The starting design is an antibody Fv modelled against the protein component of bacterial ribonuclease P. It sits mainly on one target helix, with VH CDR2 along one side and the two CDR3 loops meeting near the helix's end.

Target: MPAGREGASVFLPDSLRQFRLPRKCLLKKNQDFVTVYRHGRRVHGAGFSIIFLENGRECSRIGISISRKIKGAVVRNRIKRIFRESFRLQRDTYPRGADIVISVRPGFSVDSPARISKAVERVLKEESG

Starting design: VH: QVQLQESGPGLVKPSETLSLTCTVSGFSVDSYPWHWVRQAPGKGLEWLGVIVEEGLTSYNTPFTSRLTISVDTSKNQFSLKLSSVTAADTAVYYCAREDDLAFDHWGQGTLVTVSS VL: EIVLTQSPDFQSVTPKEKVTITCRASQSVGSYLHWYQQKPDQSPKLLIKHASTLASGIPSRFSGSGSGTDFTLTINSLEAEDAATYYCQQDSQSPLTFGQGTKLEIK

Numbering is sequential along each chain; binder residues carry VH or VL, and unprefixed residues belong to the target. R38 is the focus, forming salt bridges with VH E98 and VL D91, while VH L101 lies against both R38 and H39. VH V52 and VH L56 together cover a hydrophobic patch of F33, V34 and Y37, and VH E53 pairs with R42 on a nearby strand. All structures and binding effects here are computed predictions, not measurements. Each trial mutates the best design so far, called the reference.

## Trial 1: VH position 101

VH L101→V is predicted to bind far worse than the starting design. The leucine rests against R38 and H39, whereas the valine variant cannot be placed reliably. A shorter, β-branched side chain probably fails to reach that surface.

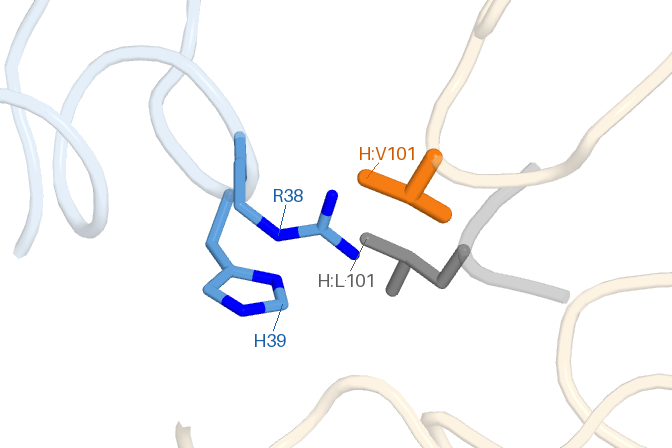
VH L101→V beside target R38 and H39, with the old side chain gray, the new one orange and target residues blue. Only one of the repeated predictions is pictured each time, with dashes for its possible hydrogen bonds; the text goes by what most predictions agree on, which may be fewer bonds.

## Trial 2: Two glutamates and a serine

VH E54→P, VH E98→M and VL S94→N together underperform badly in silico. In the reference, VH E54 contacts S67, VH E98 pairs with R38 and VL S94 grazes Q31; the variant has no dependable binding mode. Methionine cannot replace the salt bridge, a plausible cause, although the three effects are not separated.

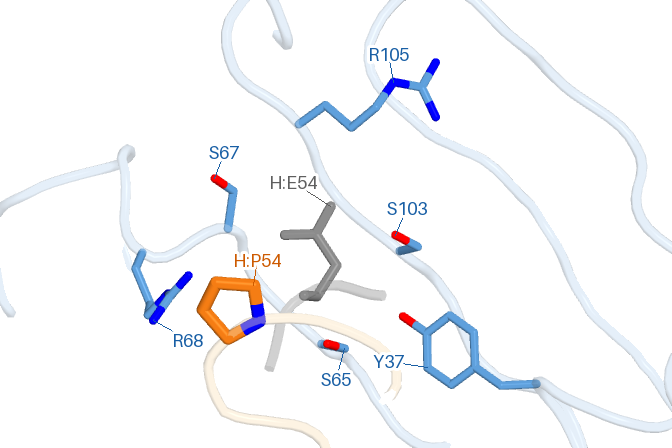
VH E54→P laid onto the reference pose, near target Y37, S65, S67 and R68.

## Trial 3: An aromatic at VH 101

VH L101→F is expected to hurt binding. Phenylalanine keeps the hydrophobic character, but its position on the target is uncertain. The rigid ring may fit against R38 and H39 less well than leucine does.

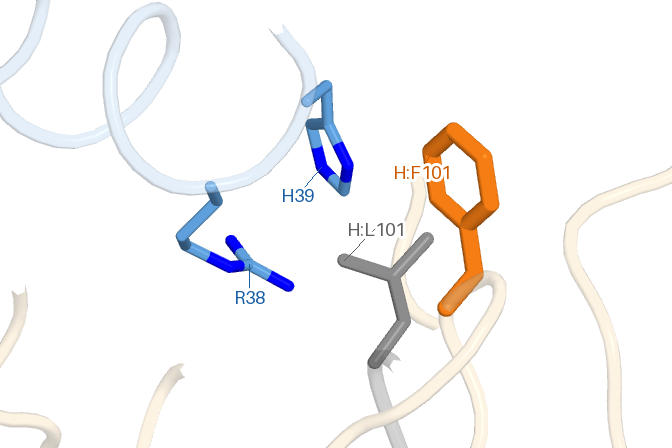
VH L101→F with target R38 and H39.

## Trial 4: Alanine at VH 54

VH E54→A leaves predicted binding about the same, so the reference stays. The glutamate's packing against S67 gives way to glancing contacts with Y37, S65 and R68. The long acidic side chain therefore seems dispensable.

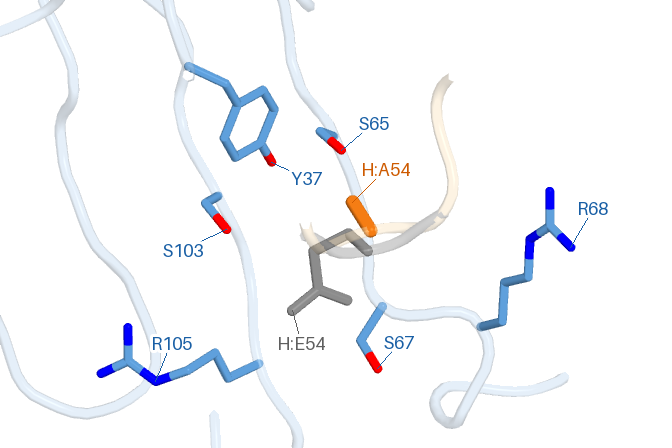
VH E54→A among target Y37, S65, S67 and R68.

## Trial 5: A serine in each chain

Combining VH S58→H with VL S94→T is predicted to diminish binding sharply. VH S58 sits against Q31 and V34, with VL S94 just reaching Q31, and the variant finds no convincing pose. Larger side chains may crowd this end of the helix, though either mutation could be responsible.

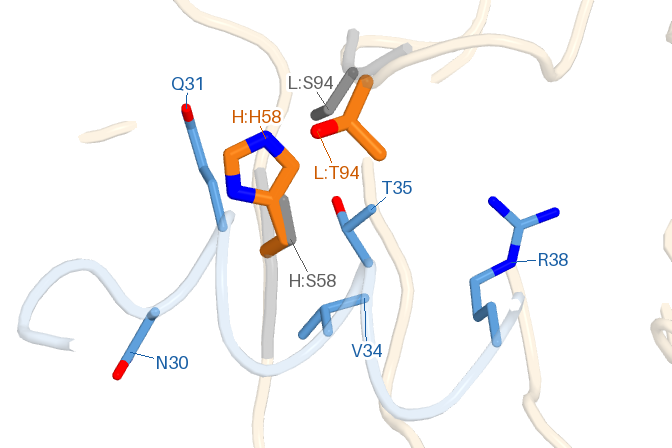
VH S58→H and VL S94→T laid onto the reference pose, near target Q31, V34 and T35.

## Trial 6: Changes in three loops

With VH P33→E, VH V52→I and VL S94→T, the design is predicted to bind worse. Of the original residues, only VH V52 is firmly engaged, against V34 and Y37. Isoleucine might overfill that spot, but the new complex is too uncertain to single out a cause.

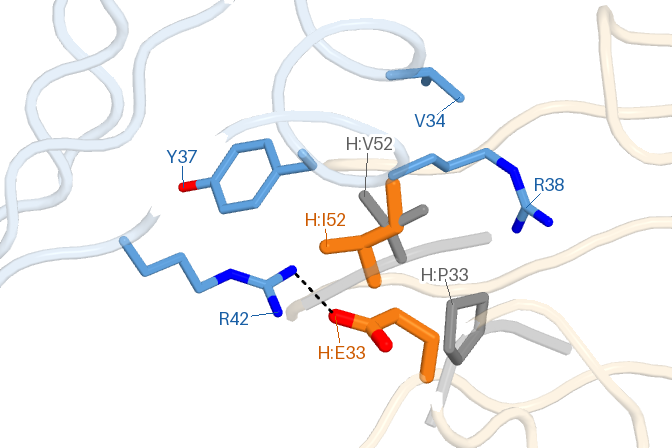
VH V52→I and VH P33→E with target V34, Y37, R38 and R42.

## Trial 7: A charge at VH 101

VH L101→E underperforms by a wide margin in silico. An acid beside R38 might seem attractive, yet no reliable pose emerges. The arginine already has two acidic partners, so a third probably adds repulsion and a desolvation cost while giving up leucine's nonpolar packing.

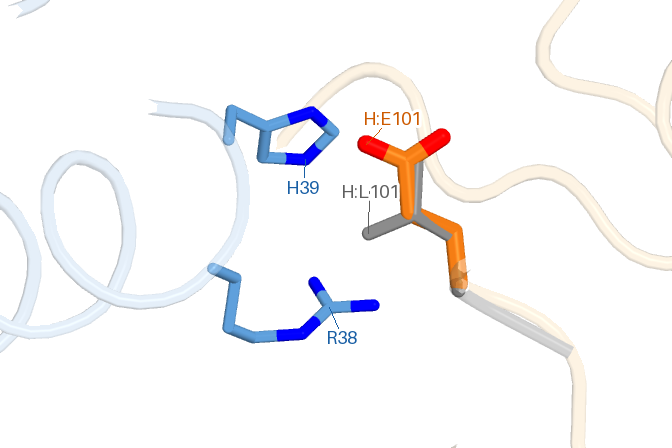
VH L101→E laid onto the reference pose, beside target R38 and H39.

## Trial 8: The VH CDR2 hydrophobic pair

VH V52→Q with VH L56→I is expected to hurt binding severely. The original pair covers F33, V34 and Y37, and the variant's contacts cannot be assigned with confidence. Adding a polar amide and shifting a branch point could each spoil that cover.

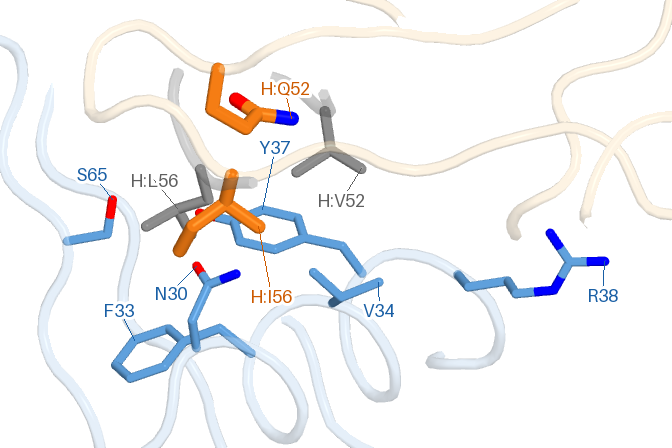
VH L56→I and VH V52→Q near target F33, V34 and Y37.

## Trial 9: VL position 96

VL L96→I is predicted to boost binding, and this design becomes the reference. Both leucine and isoleucine only brush R38, so the contacts do not explain the gain. An adjustment of the surrounding loops is one possibility.

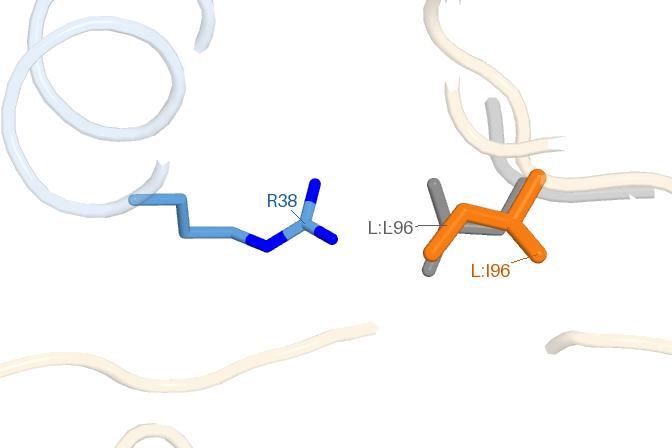
VL L96→I beside target R38.

## Trial 10: Proline and glycine in VL

Adding VL Y32→P and VL Q93→G outperforms the reference in silico, and both are carried forward alongside VL I96. The tyrosine's contact with H39 disappears, and VL position 93 has no stable target contact before or after. Since proline restricts the backbone and glycine frees it, the benefit may come from loop shape, but neither mutation is tested alone.

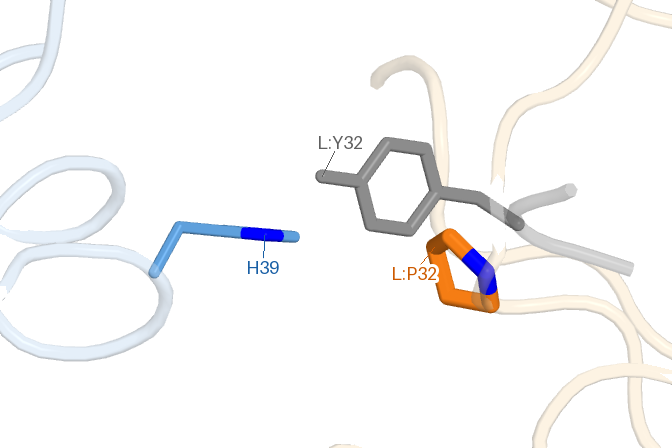
VL Y32→P beside target H39.

## Trial 11: VH positions 58 and 101

VH S58→D plus VH L101→T is predicted to bind far worse than the new reference. There the serine contacts V34 and the leucine still lies against R38 and H39; the variant has no trustworthy placement. Threonine shares valine's short, branched shape, and aspartate brings charge to a nonpolar neighbor, so both may contribute.

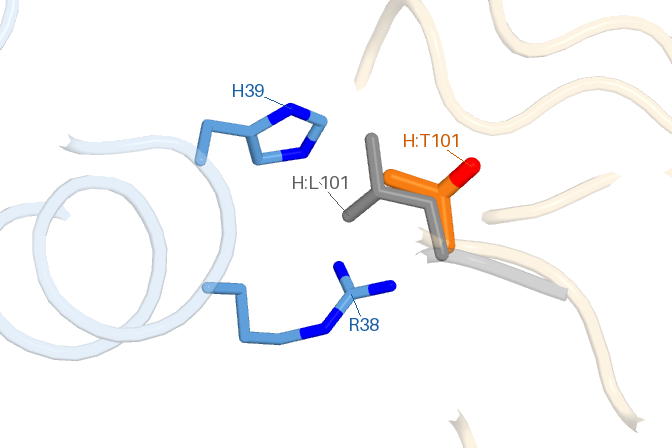
VH L101→T laid onto the reference pose, with target R38 and H39.

## Trial 12: VH position 57

VH T57→S is predicted to diminish binding. Either residue only skims N30 and V34, but the loop's other contacts shift. VH E53 trades its R42 salt bridge for hydrogen bonds to Y37 and S65, VH E54 releases S67 and the R68 backbone, and the VH G55 backbone bonds to N30. The new hydrogen bonds apparently do not repay those losses.

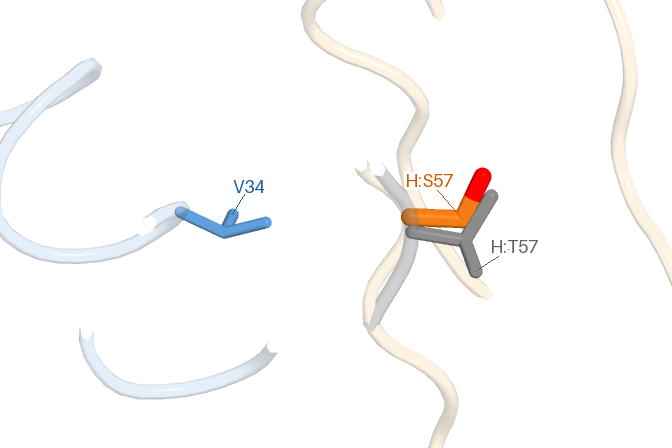
VH T57→S beside target V34.

## Trial 13: VH 33 and VL 94

The pair VH P33→V and VL S94→G underperforms in silico. In this reference the proline presses against R38 and the serine hydrogen-bonds to Q31; valine loosens the first contact and glycine removes the second. VH V50 also leaves R38, and VH E53 loses both Y37 and R42. New hydrogen bonds from VL to H39 and T35, plus VH E54 packing against R68, seem insufficient to compensate.

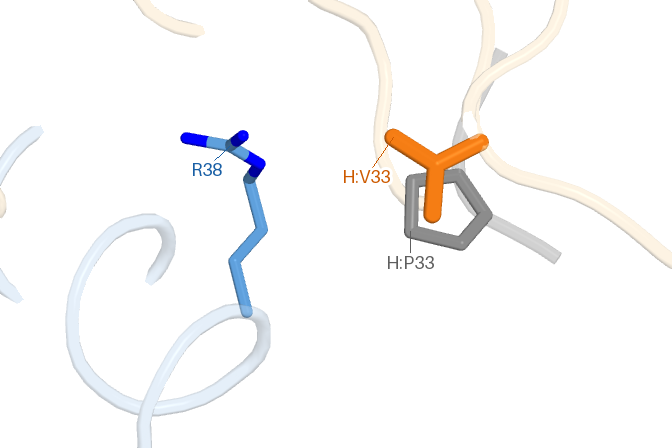
VH P33→V beside target R38.

## Trial 14: Proline at VH 54

On its own, VH E54→P is expected to hurt binding. Proline lies against R68, but the glutamate's S67 contact and its hydrogen bond to the R68 backbone are gone. VH E53 again loses its R42 salt bridge and hydrogen-bonds to Y37, suggesting that the constrained backbone redirects this neighbor.

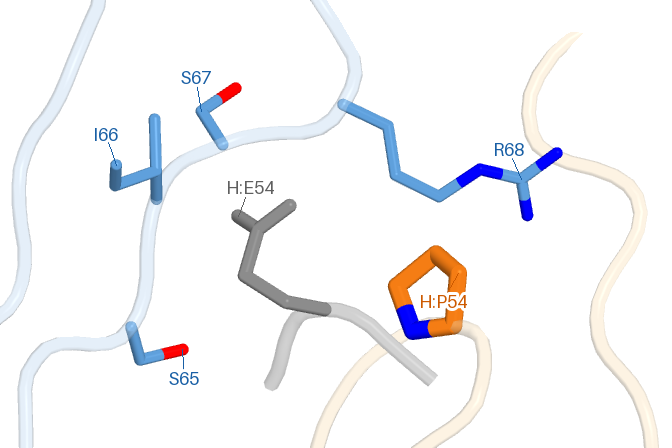
VH E54→P with target S65, I66, S67 and R68.

## Trial 15: VH positions 50 and 58

VH V50→W together with VH S58→M is predicted to diminish binding greatly. The small originals fit against R38 and V34, respectively, and the variant settles into no clear pose. The added bulk probably keeps the helix from seating, though the blame cannot be divided.

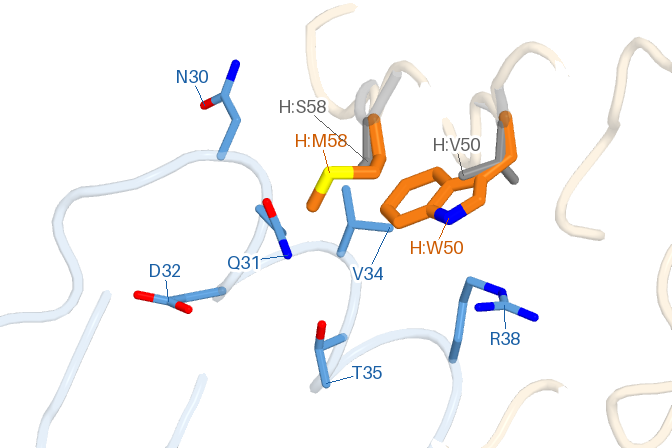
VH V50→W and VH S58→M laid onto the reference pose, near target Q31, V34, T35 and R38.

## Trial 16: VH CDR2 and VL CDR3

The combination of VH E54→A, VH T57→S and VL P95→E is predicted to bind better and becomes the reference. VH A54 gives up the S67 contact, packs against Y37 and hydrogen-bonds to R68 through its own backbone. VH S57 still only skims N30 and V34, and VL position 95 has no lasting target contact as either residue. Nearby, however, VL D91 gains a hydrogen bond to H39, the VL G93 backbone gains one to T35, and VL S94 settles against Q31.

Alone, the alanine is neutral in an earlier background and the serine is unfavorable. That points to VL E95 reshaping its loop, or to cooperation among the mutations, but nothing isolates it. The same two VL hydrogen bonds appear in trial 13; here the R42 salt bridge survives as well.

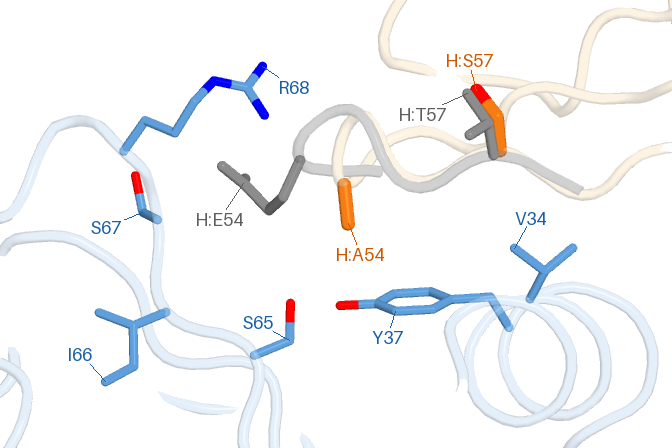
VH E54→A and VH T57→S with target V34, Y37, S67 and R68.

## The resulting design

The best design overall comes from trial 16 and is predicted to bind far better than the start, with a confidently modelled interface. It carries VH E54→A, VH T57→S, VL Y32→P, VL Q93→G, VL P95→E and VL L96→I.

Final design: VH: QVQLQESGPGLVKPSETLSLTCTVSGFSVDSYPWHWVRQAPGKGLEWLGVIVEAGLSSYNTPFTSRLTISVDTSKNQFSLKLSSVTAADTAVYYCAREDDLAFDHWGQGTLVTVSS VL: EIVLTQSPDFQSVTPKEKVTITCRASQSVGSPLHWYQQKPDQSPKLLIKHASTLASGIPSRFSGSGSGTDFTLTINSLEAEDAATYYCQQDSGSEITFGQGTKLEIK

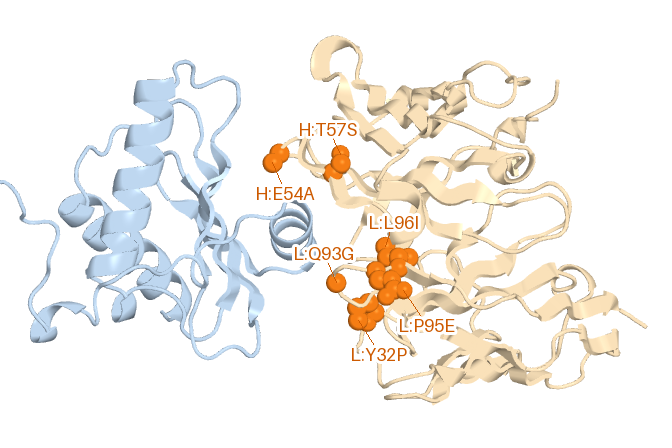
The whole final complex, with the target pale blue, the binder pale orange and side chains that differ from the start as orange spheres.

The predictions favor a binder that surrounds R38, with acids at VH 98 and VL 91 for its charge and nonpolar packing from VH P33, VH V50, VH V52 and VH L101. Leucine at VH 101 is the best-supported preference, since valine, phenylalanine and glutamate each underperform there. Aliphatic side chains at VH 52 and VH 56 suit the F33, V34 and Y37 patch. Glutamate at VH 53 appears most useful when paired with R42, as all three variants modelled with that bridge broken fare worse.

At the edges, the models favor small residues: serine at VH 58 against V34, serine at VL 94 for Q31, and alanine as an option at VH 54. They argue against proline at VH 54 and, from combined mutations only, against bulk at VH 50 or VH 58 and removing the acid at VH 98. Every predicted gain keeps the core side chains and includes a change at a VL position with little direct contact, which suggests preserving the grip on the helix and varying the loop residues around it.